# A minibinder on the helices and loop of a bacterial IMP dehydrogenase

The surface this binder covers, on a bacterial inosine-5'-monophosphate dehydrogenase, is made mainly of two helical stretches and a loop between them. It offers hydrophobic side chains bordered by charged ones. The binder is a 74-residue miniprotein.

Target sequence: MNVGHILKAKGADVFTLRPEVSLAEVVQVLAERRIGAIVLVDEAGRVAGIVSERDVVRVLAKFGAGVLEKPIGEAMTVKVKTCSSETAIEEVLAIMTKGRFRHLPVIDGGRLSGIVSIGDVVKTKIEEAEREAEQMREYIAAG

Starting binder: PFDFDFDFNDPAEIRRYIRRLAPIFPGDPELALDALELLMGELTAEQRAEYRAILEEEFEALRRARRRRRRRRR

Here is the predicted structure of the unmutated complex.
């Protein structure tokens, strides 16, 4: 299975902000929308990075509340790691664990198509494995 | 967003979840532990060692079950 399968099941909606916004604006959006990550997208529609609730907590713990006033790029290093709808789920899992990313933006044709989380990936893999195991039990029982 | 509503203070629930997780990381307890940290937050050294032991037991059980299935063709 691939990332496109996940997006079809969960939906492709993702909230975006401009890369120039302050950390305070990022915090407000995370709280108001009740979402775990925001993708940063420039005027050309290109992904500039991703910021998560965990990133925000880490930065506040390190630098204190005064950092809220700063533009996001001054408050932290914004990482840019992505995948595509055609990326295999096994590959996404490896990317996430190696890089310690809880979320990845999905890019198709140079444009943001959605977002995938470690929870989405693990849930999908577990369900796949359990379905295959159940089909094997039914086959064995019938034979 | 995906939300885990698990009682990770309950050892039976943790073991059950780890058993579900083990097949998707065959023979690779460190990758499974890294994924678990992403899902739940950082693990203490004690938690990581404990969960590694459970994963290794599950990997052995999966290997033994595969060997037993091969022997049942008679």

All structures and binding outcomes here come from computation, and none is measured.

At the start, the binder's first helix lays Y17, R20 and I24 against the target's I126, with F25 in the following loop resting on L93. Its second helix brings L31, L38 and L39 to a patch that includes the target's T97, I118 and V122. Each design makes its replacements in the best design so far and is compared with it.

## The N-terminal loop and first helix

With F2P and I24L, predicted binding weakens sharply. The binder's F2 leans on the target's K123, a contact proline does not keep. L24 still touches V122 and K125 but trades I126 for L93. Elsewhere, the binder's D34 gains a salt bridge to R100 and its L38 loses M96. Either replacement could be responsible, and neither is kept.

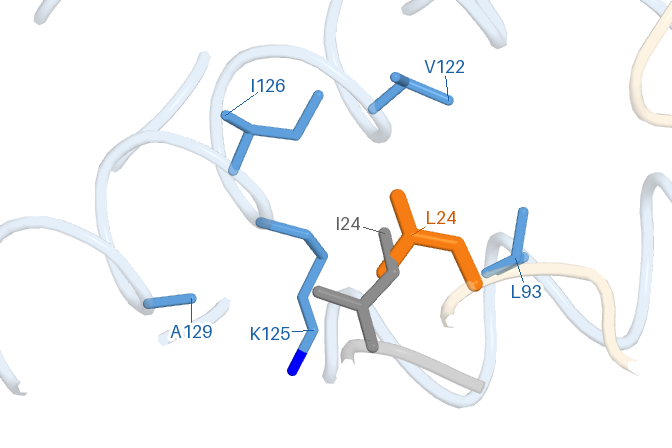
I24L beside the target's L93, V122, K125 and I126, with the old side chain gray, the new one orange and target residues blue. These views use one predicted model apiece and draw its polar contacts as dashes; the discussion ignores those that don't recur across predictions.

P1D is likely neutral for binding, relative to the best design so far. Neither proline nor aspartate holds a steady target contact at this end of the chain, which may be why the added charge matters little. P1 stays.

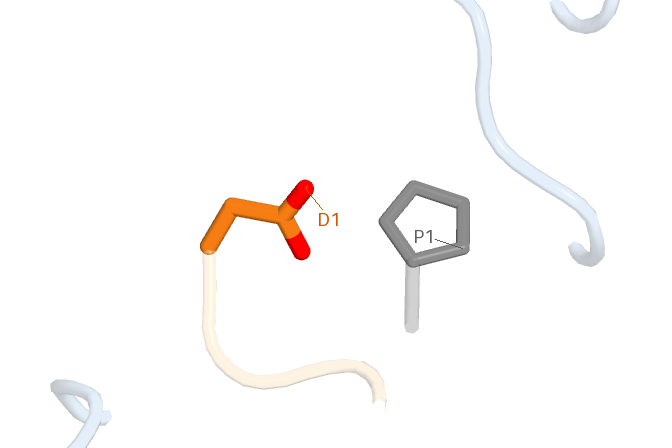
P1D, with the old binder laid onto the new pose and no target residue near enough to draw.

## Both helices and the loops beside them

The modelled outcome of Y17Q, I24N, L38I and L39M is a large loss. The first two put polar amides where the binder covers the target's I126, and the others reshape the leucines over I118. The variant has no reliable docked position, so the cause cannot be traced, and the starting design stands.

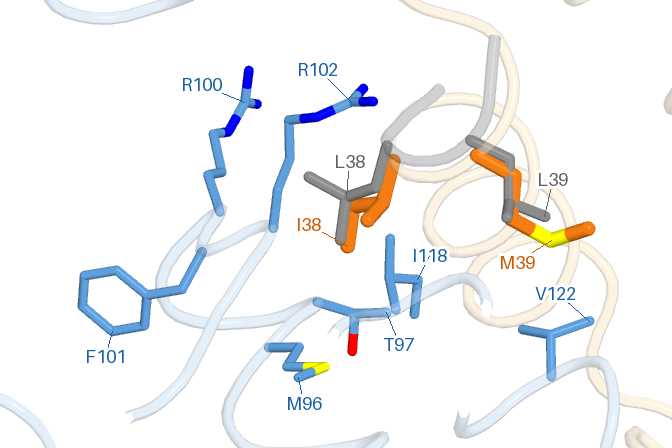
L38I and L39M laid onto the earlier design's pose, near the target's M96, T97, R102, I118 and V122.

With Y17L, E37Y, L38R and E42P, computed binding falls steeply, and the set is dropped. No dependable pose emerges. One suspect is R38, which would bring a positive charge close to the target's R100 and R102, where leucine had fitted against M96 and I118.

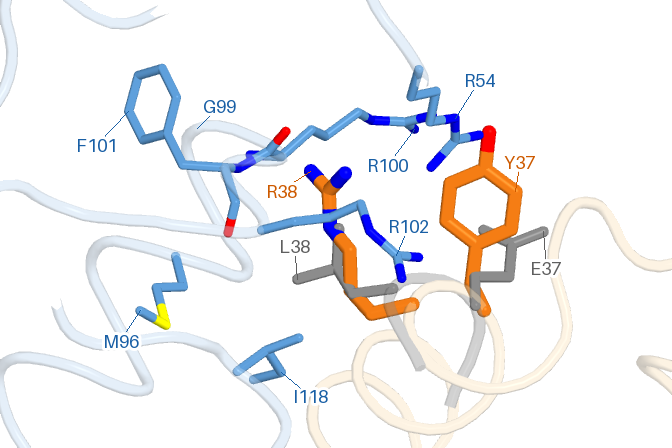
L38R and E37Y laid onto the earlier design's pose, near the target's R54, M96, R100, R102 and I118.

E42M is likely detrimental to binding. The binder's E42, in the loop after the second helix, only grazes the target's R54, and methionine makes no lasting contact. A negative charge may help near this arginine even without a firm salt bridge, so E42 remains.

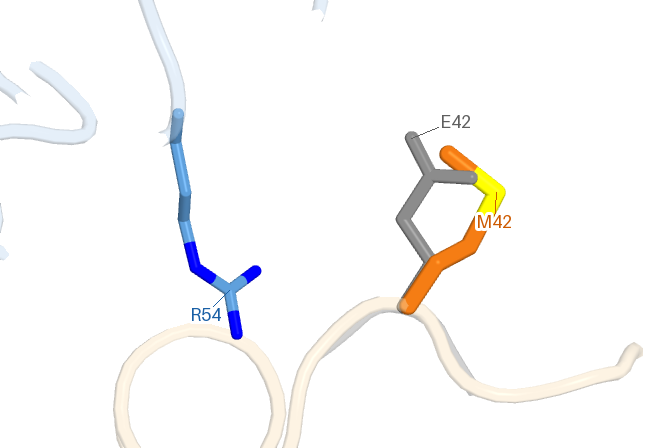
E42M and the target's R54.

The predicted result of R20M, F25L, A35R and E42N is a heavy loss. Methionine cannot reproduce R20's salt bridge to the target's E130, leucine shrinks the side chain facing L93, and asparagine removes the charge near R54. Arginine may also crowd the space between the binder's A35 and the target's T97 and I118. With the pose uncertain, these remain guesses, and nothing carries forward.

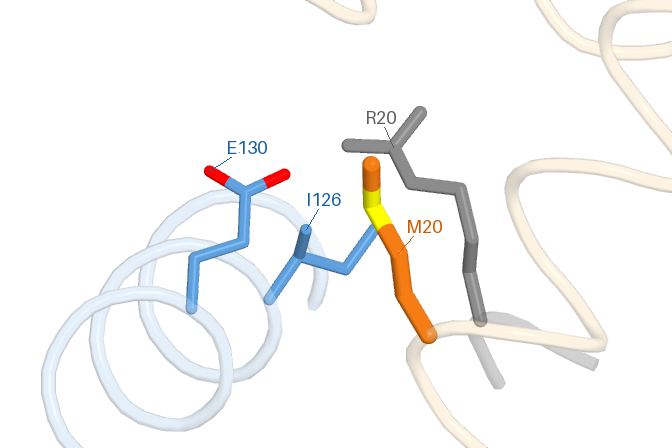
R20M with the target's I126 and E130.

With Y17I, L21I, F25V and A35N, binding is expected to be far weaker. The first three introduce beta-branched side chains, which are bulky near the backbone and might fit poorly against the target's I126, V122 and L93. Asparagine adds a polar group near I118. The variant cannot be placed with confidence and is set aside.

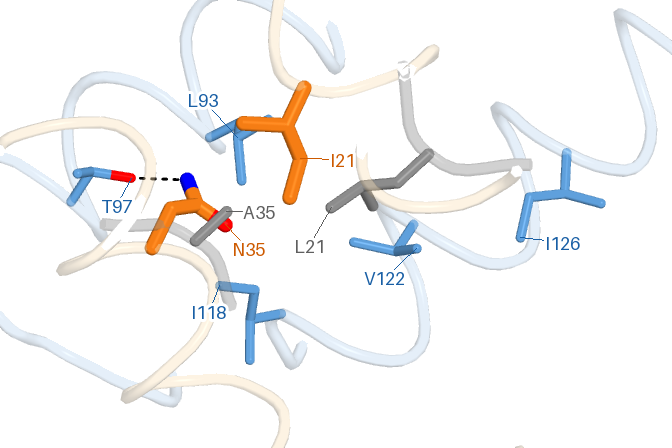
A35N and L21I near the target's L93, T97, I118, V122 and I126.

F2R, E37Y, L38A and L39Y are likely very harmful to binding as a group. Alanine removes most of L38's broad contact surface, tyrosine needs more room than L39 over the target's I118 and V122, and R2 puts a positive charge where phenylalanine met K123. No trustworthy pose separates these effects, and the group is discarded.

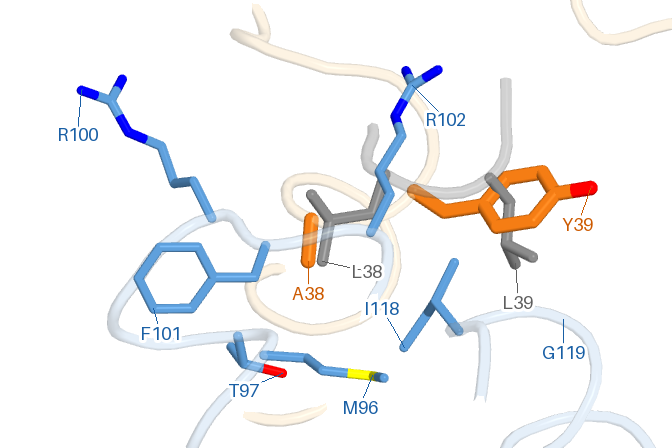
L38A and L39Y near the target's M96, T97, R100, R102, I118 and G119.

For R20K, F25W, A35R and E37L, the computed outcome is a large drop. Lysine retains the charge facing the target's E130, but W25 and R35 add bulk near L93 and T97, and L37 removes an acid near R102. Crowding is plausible, though the placement is too uncertain to show it. The starting design is still the best design so far.

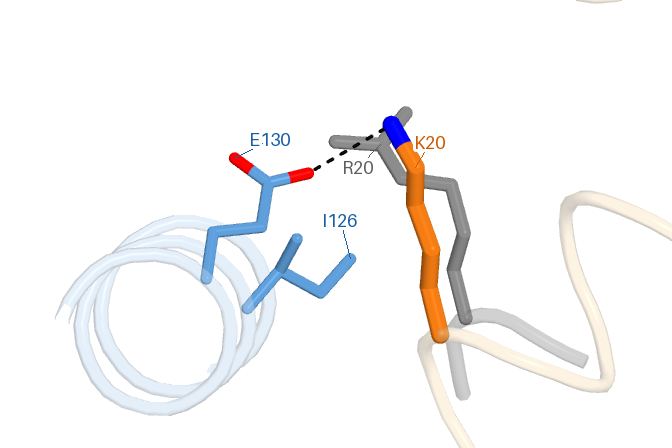
R20K with the target's I126 and E130.

## Around the rim of the interface

With P1Y, predicted binding holds steady. Tyrosine reaches the target's I35 and H103, where proline had no stable contact. A new contact does not necessarily bring a gain, perhaps because pinning down a flexible chain end has its own cost. The replacement is not adopted.

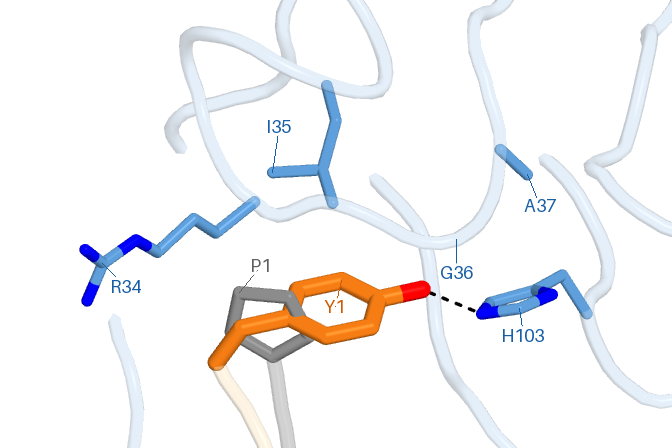
P1Y near the target's R34, I35, G36, A37 and H103.

E42A is likely unfavorable for binding. Alanine gives up the light contact with the target's R54, just as methionine does. A long and a short neutral side chain both fall behind, which points to the missing charge more than to size. E42 stays.

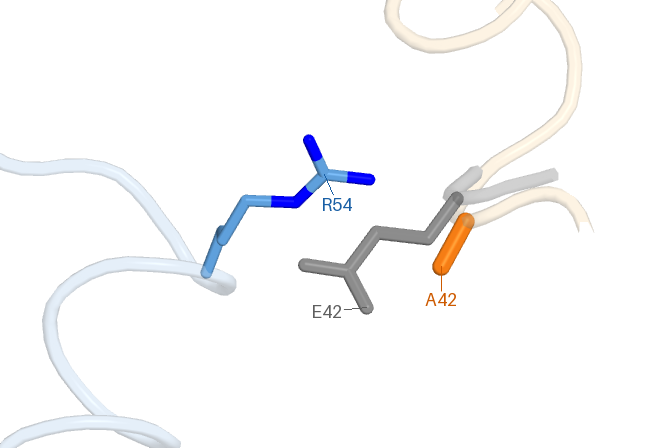
E42A and the target's R54.

The modelled outcome of Y17L is an improvement, and it becomes the best design so far. Leucine only brushes the target's I126, where tyrosine sat firmly, but the binder's F2 now reaches that residue. The smaller side chain may leave room for the N-terminal loop to settle. Y17L also appeared alongside E37Y, L38R and E42P, a reminder that a group's result can hide the worth of one member.

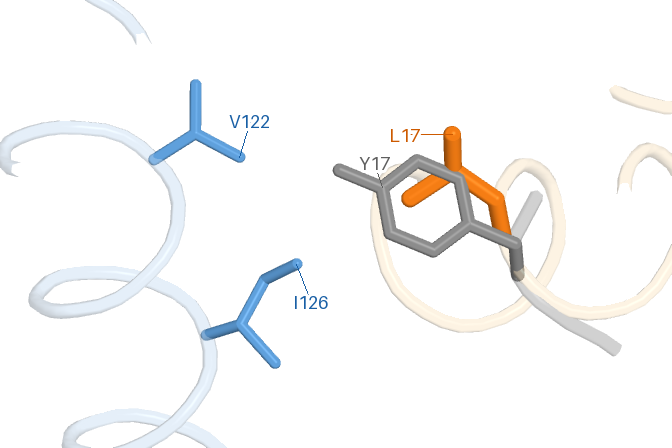
Y17L beside the target's V122 and I126.

With P1S and R20N, expected binding weakens greatly, leaving no convincing pose. Asparagine is short and neutral, unsuited to lying across the target's I126 and pairing with E130 as R20 does. Since position 1 tolerates both aspartate and tyrosine, R20N is the likelier cause, although it is not tested alone. Neither is kept.

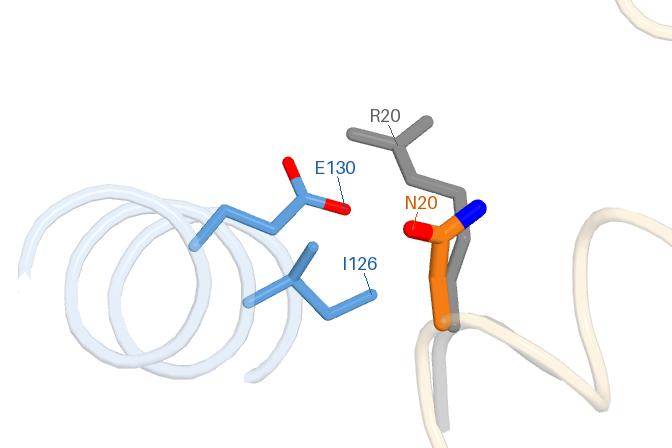
R20N laid onto the earlier design's pose, near the target's I126 and E130.

## Along the second helix and its neighbors

L31Q and E42D together are likely beneficial for binding, and both join the best design so far. Glutamine preserves leucine's contact with the target's T97 while offering an amide to its hydroxyl. The binder's E42 has no steady partner in the Y17L design, whereas the shorter D42 forms a salt bridge with R100. Both suit their surroundings, but the credit cannot be divided.

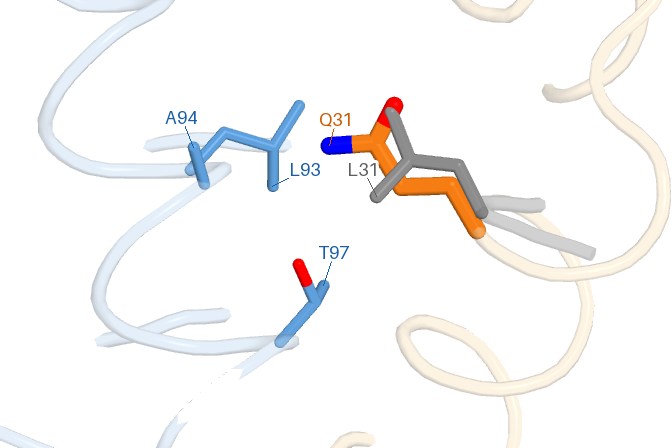
L31Q near the target's L93, A94 and T97.

The predicted effect of L39M and R74T is essentially no change. Methionine covers the target's I118 and V122 as leucine does, suggesting that a flexible hydrophobic side chain of similar size will serve. At the binder's C-terminus, threonine loses only a faint contact with the target's I140. L39 and R74 are retained.

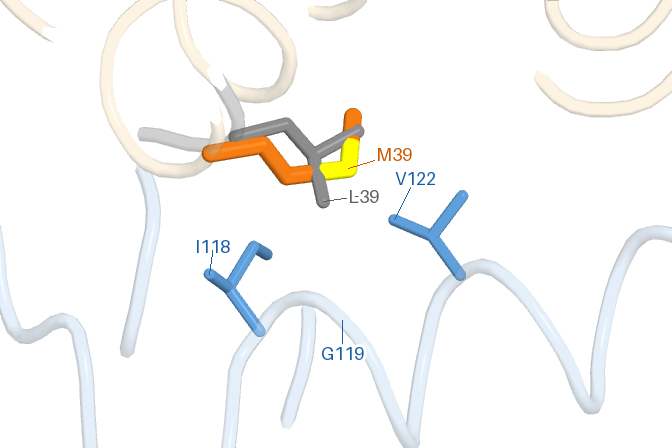
L39M beside the target's I118, G119 and V122.

With L38Q, modelled binding weakens dramatically. The binder's L38 nestles among the target's M96, T97, R100, F101, R102 and I118, and forms a backbone hydrogen bond with R102. Glutamine keeps only I118, and the whole binder shifts: its F4 leaves V122, D34 leaves T97, and E37 loses a salt bridge to R100. This leucine appears to be a hydrophobic anchor that positions other contacts, and it stays.

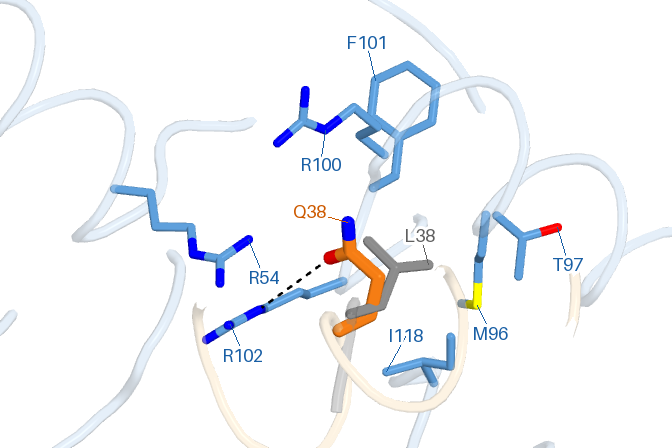
L38Q among the target's M96, T97, R100, F101, R102 and I118.

D5P, F6A, I24V and D34I are likely favorable for binding in combination, and all are carried forward. Binder positions 5 and 6 have no steady target contact before or after. V24 retains the target's K125 and I126, while I34 keeps T97 and adds packing against R100. The binder's F2 gains backbone hydrogen bonds to K123 and E127, and D3 gains a salt bridge to K123, although R20 slips off I126. Proline may help shape the N-terminal loop, but no replacement here is isolated.

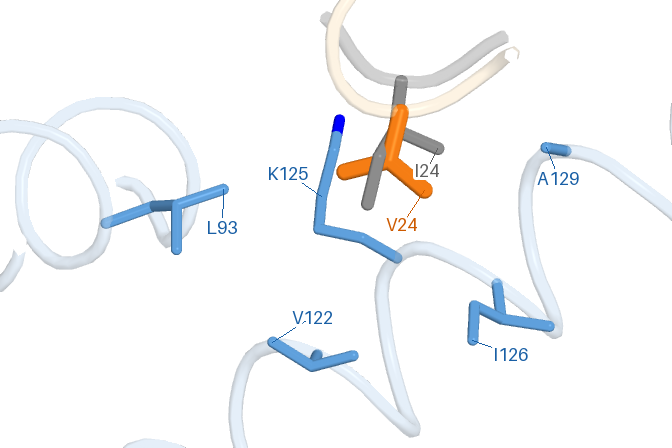
I24V near the target's L93, V122, K125, I126 and A129.

## The whole interface

That last design is the best overall, carrying D5P, F6A, Y17L, I24V, L31Q, D34I and E42D. It is predicted to bind far better than the start, with a confidently modelled interface.

Final binder: PFDFPADFNDPAEIRRLIRRLAPVFPGDPEQALIALELLMGDLTAEQRAEYRAILEEEFEALRRARRRRRRRRR

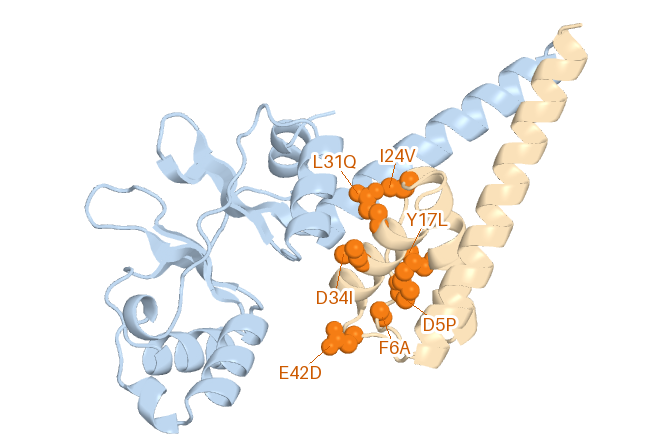
The final complex, with the target pale blue, the binder pale orange and side chains that differ from the start as orange spheres.

The predictions favor a hydrophobic center, with the strongest evidence for leucine at binder position 38, set between the target's I118 and its R100–R102 loop. Beside it, position 39 appears to accept leucine or methionine over I118 and V122. Position 17 does better with leucine than tyrosine. In the final model, the binder's L21 and V24 cover I126, F25 covers L93, I34 meets T97 and R100, and F2 and F4 lie along the helix bearing K123.

Around that center, the predictions favor complementary polar partners. The binder's R20 pairs with the target's E130, D3 with K123 and E37 with R100, while Q31 hydrogen-bonds to T97. Position 42 prefers an acid, with D42 finally pairing with R54. Position 1 offers little to gain.

The clearest things to avoid, by these predictions, are a polar side chain at binder position 38 and loss of the acid at 42. Replacing F2, R20 or F25, or enlarging A35, also looks risky, though that evidence comes only from combined replacements.